Mutating a minibinder against a barstar domain protein

The target is a barstar (barnase inhibitor) domain-containing protein from Candidatus Accumulibacter.

Target sequence: MTQKNLQALLEDSRQAGIYALPHGDRLALRDAAEAAGFACFEADLGDCDQIEGVLTRLGRQFGFPEWYGNNFDALKDCLSDISWREEPGYLLILSRADTLQLANADAFRTLNEVFAAAIDAWRSQDVPMWIVYDFQADGLATLPTLE

Starting binder sequence: MLSREYLRLLKEFLREVVLERYEKNFKISESQAKEMAKIVEEVKEADDNEDFLDKLVKKIKSDPEFRHLPEDQLRSKLRALMRIARIRVNRRLQ

The predicted pose of the binder on its target:
Amino acid sequence: MTQKNLQALLEDSRQAGIYALPHGDRLALRDAAEAAGFACFEADLGDCDQIEGVLTRLGRQFGFPEWYGNNFDALKDCLSDISWREEPGYLLILSRADTLQLANADAFRTLNEVFAAAIDAWRSQDVPMWIVYDFQADGLATLPTLE
Amino acid sequence: MLSREYLRLLKEFLREVVLERYEKNFKISESQAKEMAKIVEEVKEADDNEDFLDKLVKKIKSDPEFRHLPEDQLRSKLRALMRIARIRVNRRLQ
Repeated sequence: MTQKNLQALLEDSRQAGIYALPHGDRLALRDAAEAAGFACFEADLGDCDQIEGVLTRLGRQFGFPEWYGNNFDALKDCLSDISWREEPGYLLILSRADTLQLANADAFRTLNEVFAAAIDAWRSQDVPMWIVYDFQADGLATLPTLE
Repeated sequence: MLSREYLRLLKEFLREVVLERYEKNFKISESQAKEMAKIVEEVKEADDNEDFLDKLVKKIKSDPEFRHLPEDQLRSKLRALMRIARIRVNRRLQ
């Protein structure tokens, strides 16, 4: 897959969503997003087996404003209105979130519901937000392969 | 058809975004960025956001200062900046 083709995919707000990339080249994905002018955020959740730790880590790693209250409602608000970093699109890469999925599947499901709501809010404005896990999470599609 | 109010705000914010982001997006001088921002005002009507982009690209490519910019790259970069401008429009209209 060429960087130009991957960039075109990322820029399509209709295809944006939550995906798994267990064996893919995350550096190529990040490079394509940066070429598109996207804001790129990364968080490693490998030592977070409780949702409270995940919410705190996301706020720190994504640079949320100080008013972020480390809860699902605050997460949804911060992801749905990134006024402190306006860009034509957003790529969030989450590493080792299988720790949370194994420890608390219900919290992992709720986390992804919040992510989906934020993605839908941006899609209604024709702005793509992509959230990508580094493992094959149950119920999530794998990022499409372009040939 | 874009309404007069929507179009006015879109042009206002797109001019701002061009002046904020020109170095990274176009590799042009500040003087050239100011000229590009003035061209944004020359689009008087548009049926929708894509029609606005098409008209803007055509006007910019007609200017000798910008004739050398590859059209596909210009269109892609302006589309990205328009997304930022539209976020600001939507926020203003709420």

All structures and binding outcomes described here are computed predictions, not measurements.

The first variant combines Arg83Gln and Ile87Arg in the binder's fourth helix, and is predicted to diminish binding. In the starting design, our initial template, Arg83 forms a salt bridge with the target's Asp126, hydrogen-bonds to the backbone of Glu11 and Asp126, and rests against Pro88. Ile87 lies against the target's Trp122 and Val127. The variant cannot be placed on the target with confidence. A charged arginine seems ill suited to that hydrophobic patch, but either mutation could be responsible.

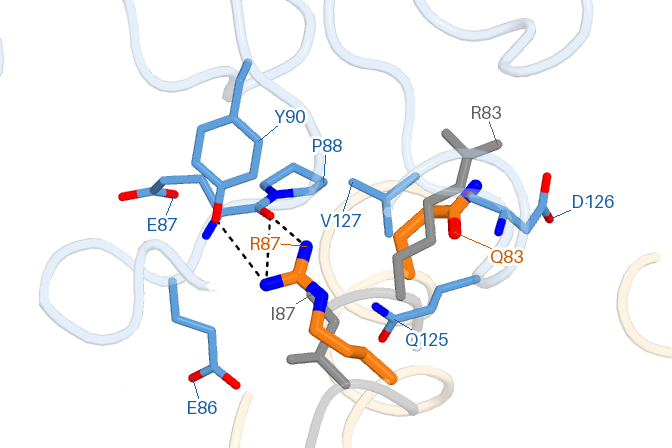
Arg83Gln and Ile87Arg near target Pro88, Asp126 and Val127, with old side chains in gray, new ones in orange and target residues in blue. Only one of the repeated predictions is pictured each time, with dashes for its possible hydrogen bonds; the text follows the consensus of the predictions, so the two can differ.

Arg21Tyr, in the first helix, is predicted to diminish binding greatly. The template's arginine hydrogen-bonds to the backbone of target Glu86 and pairs with the charge of Glu87. No reliable binding mode emerges with tyrosine, suggesting that this acidic loop needs a positive partner that a neutral ring cannot supply.

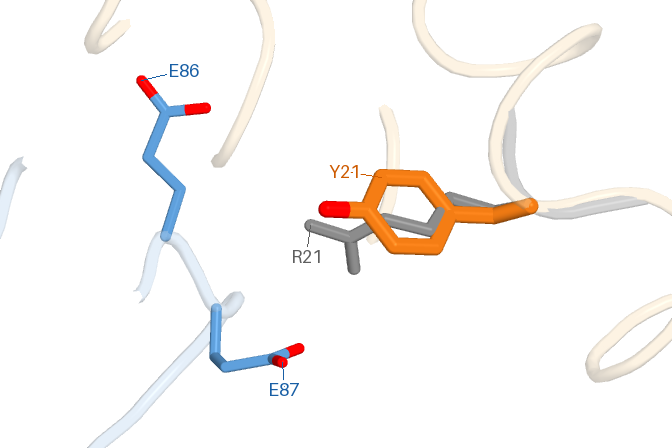
Arg21Tyr beside target Glu86 and Glu87, with the variant superimposed on the template's pose.

With Lys77Arg in the fourth helix, the prediction is diminished binding. Lys77 only grazes the target's Ala35, and arginine keeps its charge, yet the variant's placement is uncertain. So faint a contact does not explain the result.

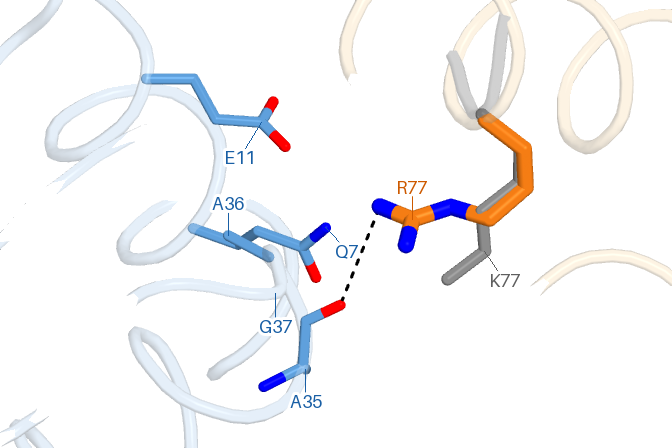
Lys77Arg near target Ala35, Ala36 and Gly37.

Next come Lys38Glu in the second helix and Gln73Phe in the fourth, which together are predicted to diminish binding. Neither original residue touches the target consistently, and the variant has no dependable pose. Added negative charge may be unwelcome near an acidic partner, but the contacts offer no explanation.

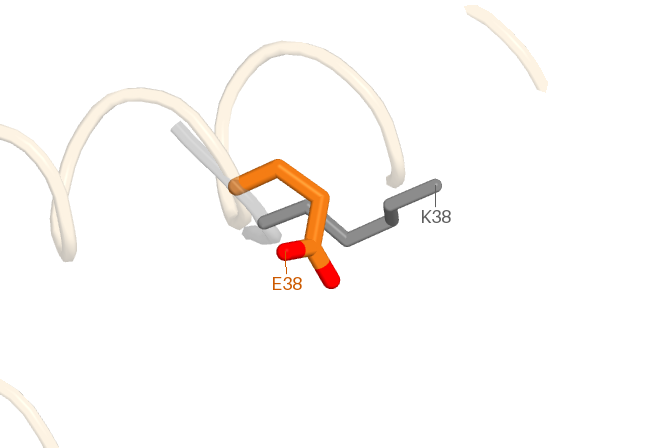
Lys38Glu, with no target residue close enough to be shown.

Ile87Trp is predicted to diminish binding sharply. Where isoleucine fits against the target's Trp122 and Val127, tryptophan leaves the complex without a convincing arrangement. Both side chains are hydrophobic, so the likely difficulty is the size and shape of the rigid indole ring.

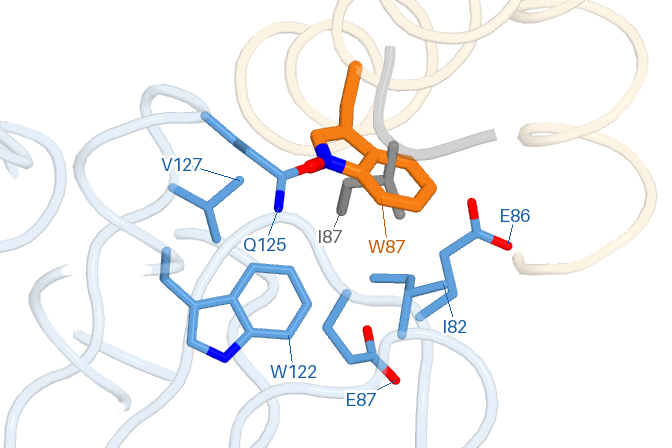
Ile87Trp among target Trp122, Gln125 and Val127.

Pairing Ile84Glu with Arg88Lys is predicted to diminish binding by a wide margin. In the template, Ile84 sits against target Glu87 and Pro88, while Arg88 forms a salt bridge with Glu86. The variant's position on the target is unresolved. Glutamate would bring negative charge to an already acidic loop, and lysine offers less reach and fewer hydrogen bonds than arginine, so both are plausible causes.

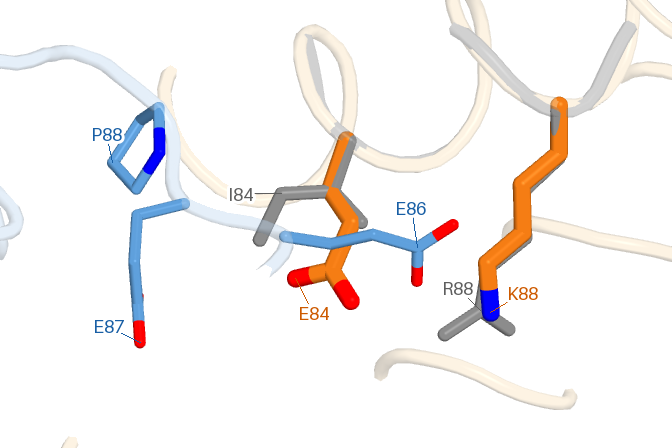
Ile84Glu and Arg88Lys beside target Glu86, Glu87 and Pro88, overlaid on the template's pose.

Asn49Lys together with Ile84Val is predicted to boost binding. Asn49, in the third helix, has no lasting contact with the target, whereas lysine reaches Asp126 to form a salt bridge. Valine, a methylene group smaller than isoleucine, preserves the packing against Glu87 and Pro88. The binder's Arg86 also gains a hydrogen bond to the backbone of target Gln125. The new charge pair is an appealing explanation, but neither mutation is tested alone. This variant becomes the template.

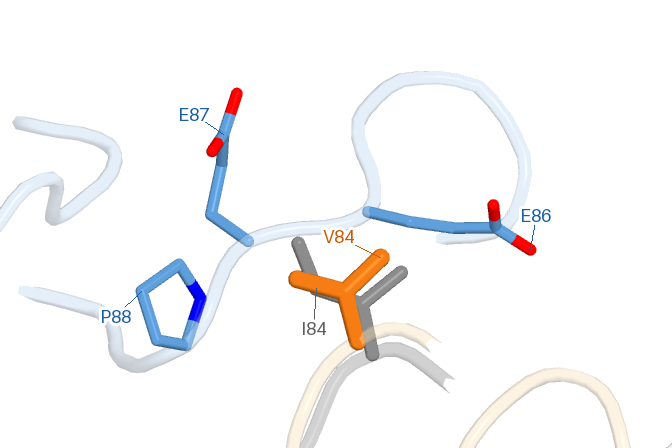
Ile84Val against target Glu86, Glu87 and Pro88.

On this template, Ile87Leu is predicted to diminish binding. Leucine still meets the target's Trp122 and Val127 and also touches Gln125, but a helical turn away, the binder's Arg91 loses its salt bridge to Asp81. Leucine branches farther from the backbone than isoleucine does, which may change how the helix settles. An added contact need not mean a better fit.

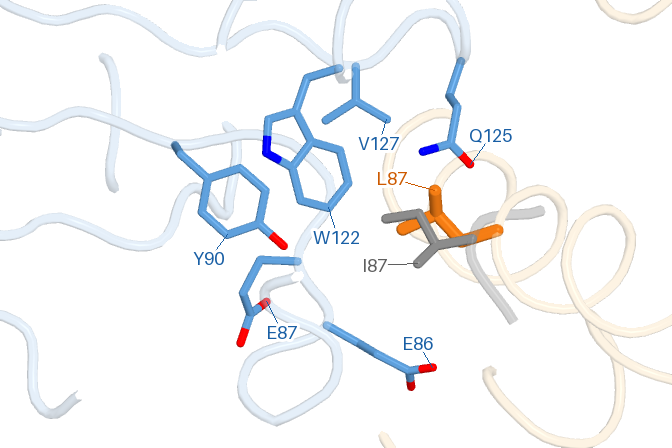
Ile87Leu near target Trp122, Gln125 and Val127.

For Ala80Leu with Arg88Tyr, the prediction is greatly diminished binding. The template's Ala80 nestles against target Pro88, and Arg88 pairs with Glu86. The variant yields no trustworthy pose. Leucine may crowd the proline, and tyrosine cannot form the salt bridge, though their effects cannot be separated.

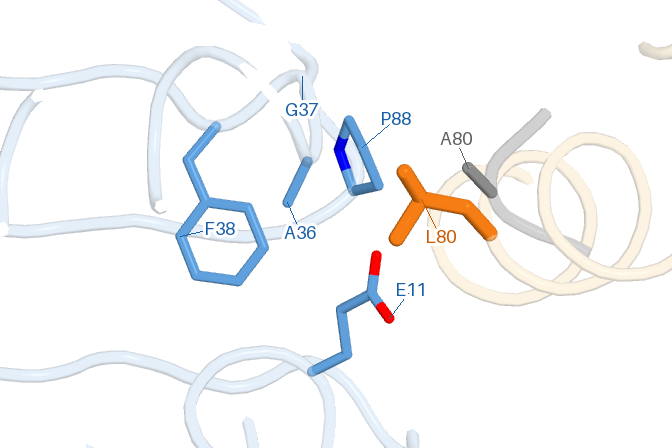
Ala80Leu near target Ala36, Gly37 and Pro88, superimposed on the template's pose.

Ala80Gly is predicted to diminish binding. Without alanine's methyl group, this position only brushes the target's Pro88, and the salt bridge from binder Lys49 to Asp126 disappears. Glycine also tends to destabilize helices. Alanine probably offers a useful compromise, filling a small space while supporting the helix.

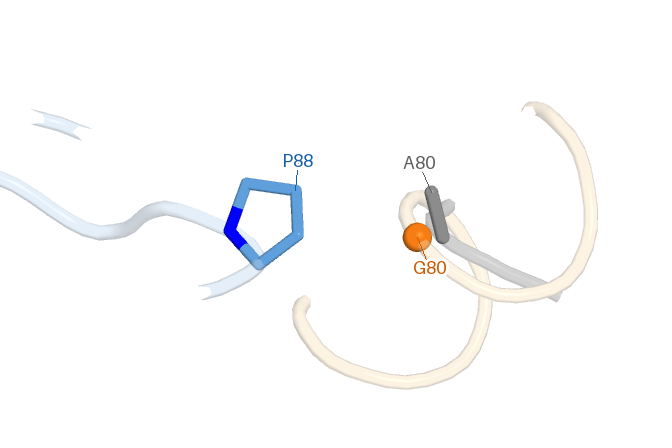
Ala80Gly next to target Pro88.

Combining Val84His and Arg88Tyr is predicted to diminish binding severely. Val84 ordinarily lies against target Glu87 and Pro88, with Arg88 bridging to Glu86, but with rings at both positions the binder cannot be docked reliably. Every variant so far that replaces Arg88 has fared much worse. That hints at its importance, although each also carries another mutation at the interface.

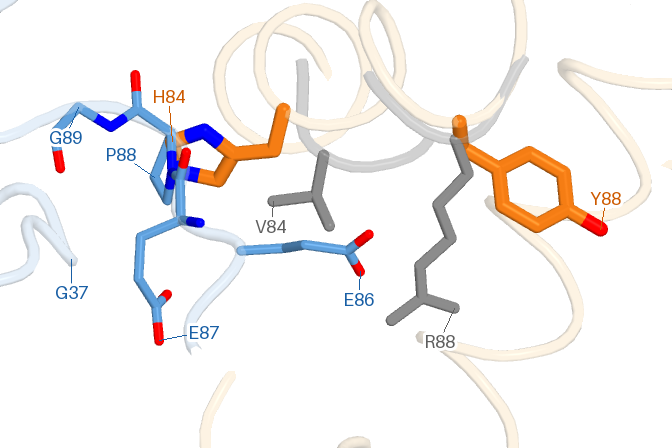
Val84His and Arg88Tyr beside target Glu86, Glu87 and Pro88, laid over the template's pose.

The mutation Arg86Lys is predicted to diminish binding. Arginine hydrogen-bonds to the backbone of target Gln125 and forms a salt bridge with Asp126, while lysine hardly reaches either. The binder's Lys49 loses its own bridge to Asp126 as well. Charge alone is apparently insufficient here, and arginine's length and broad guanidinium group probably matter.

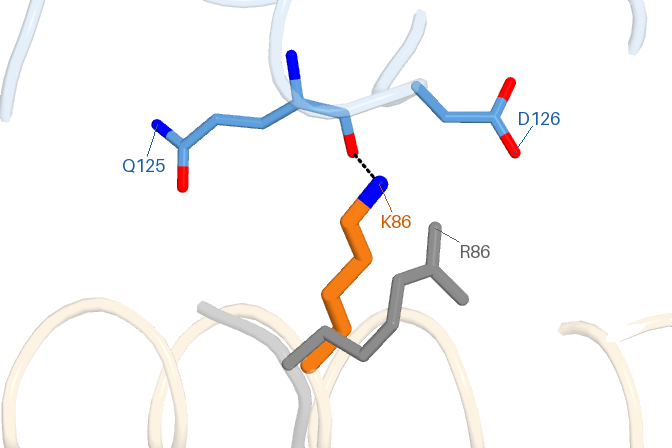
Arg86Lys near target Gln125 and Asp126.

Arg83Thr is predicted to boost binding greatly. In the template, Arg83 hydrogen-bonds to the backbone of target Glu11 and Asp126, forms a salt bridge with Asp126, and leans on Pro88 and Pro128. Threonine retains only the packing against Pro88, and the binder's Arg86 also gives up its salt bridge to Asp126. These losses do not explain the gain. Perhaps a compact residue lets the helix seat more comfortably, or eases crowding of positive charges around Asp126. The earlier glutamine at this position came with Ile87Arg, so it cannot test that idea. Thr83 is carried into the new template.

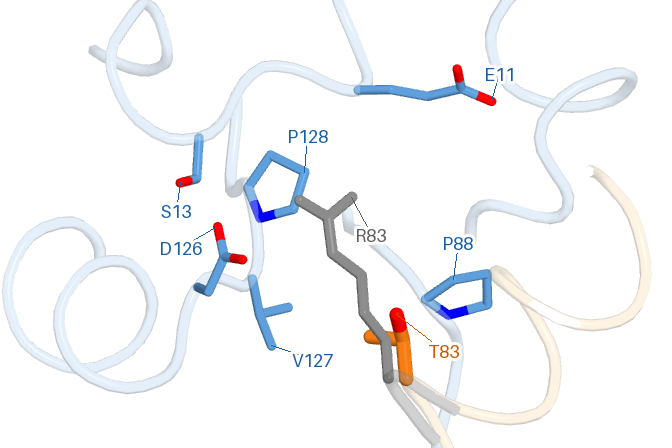
Arg83Thr among target Glu11, Pro88, Asp126 and Pro128.

Glu41Ala with Ile87Leu is predicted to diminish binding. Position 41, in the second helix, makes no persistent target contact with either side chain. Leucine again adds Gln125 to its contacts with Trp122 and Val127, and binder Arg91 again loses its bridge to Asp81. Although binder Arg21 gains a salt bridge with Glu86, Val84 no longer packs against Pro88, nor Asn90 against Gln125. The resemblance to Ile87Leu alone points to leucine as the likely cause.

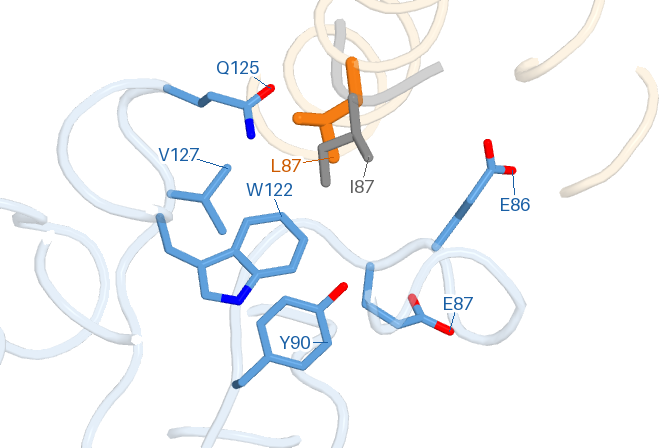
Ile87Leu in the Glu41Ala variant, near target Trp122, Gln125 and Val127.

Ser3Ala is predicted to leave binding essentially unchanged. This loop position near the binder's amino terminus has no stable target contact before or after, consistent with the hydroxyl group mattering little. The template keeps its serine.

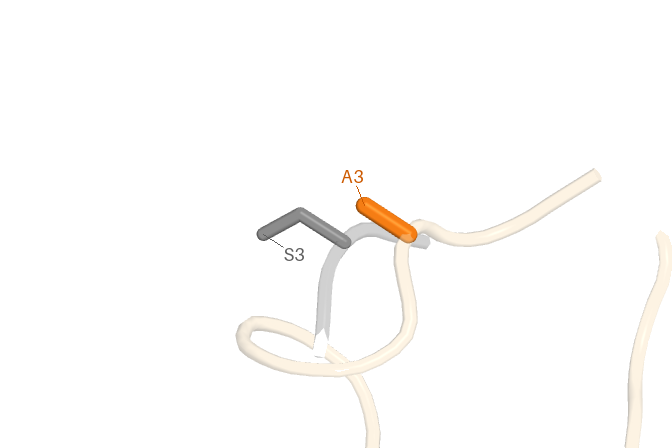
Ser3Ala, with no target residue near enough to be drawn.

The best design overall carries Asn49Lys, Arg83Thr and Ile84Val. It has a confidently modelled interface and is predicted to bind far better than the starting design.

Final binder sequence: MLSREYLRLLKEFLREVVLERYEKNFKISESQAKEMAKIVEEVKEADDKEDFLDKLVKKIKSDPEFRHLPEDQLRSKLRALMTVARIRVNRRLQ

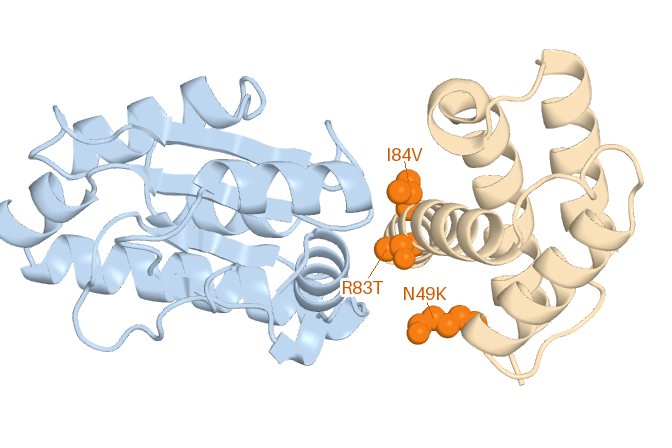
The final complex, with the target in pale blue, the binder in pale orange and side chains that differ from the start as orange spheres.

For this target, the predictions favor a helix with compact side chains flanked by positive charges. Binder Ala80, Thr83 and Val84 gather around the target's Pro88, and Ile87 covers Trp122 and Val127, where isoleucine outperforms both leucine and tryptophan. The target's acidic loop is met by arginines, with Arg21 pairing with Glu87, Arg88 with Glu86, and Arg91 with Asp81 and Glu86. At the other patch, binder Lys49 pairs with Asp126, Arg86 hydrogen-bonds to the backbone of Gln125 and Asp126, and Asn90 to Gln125. The roles of Asn90 and Arg91 rest on modelled contacts alone, since neither is mutated.

The predictions argue against tyrosine at binder position 21, arginine at 77 or 83, glycine at 80 and lysine at 86. Less certainly, because the evidence comes from paired mutations, they discourage bulk at 80, acidic or ring-shaped side chains at 84, charge at 87 and any replacement of Arg88.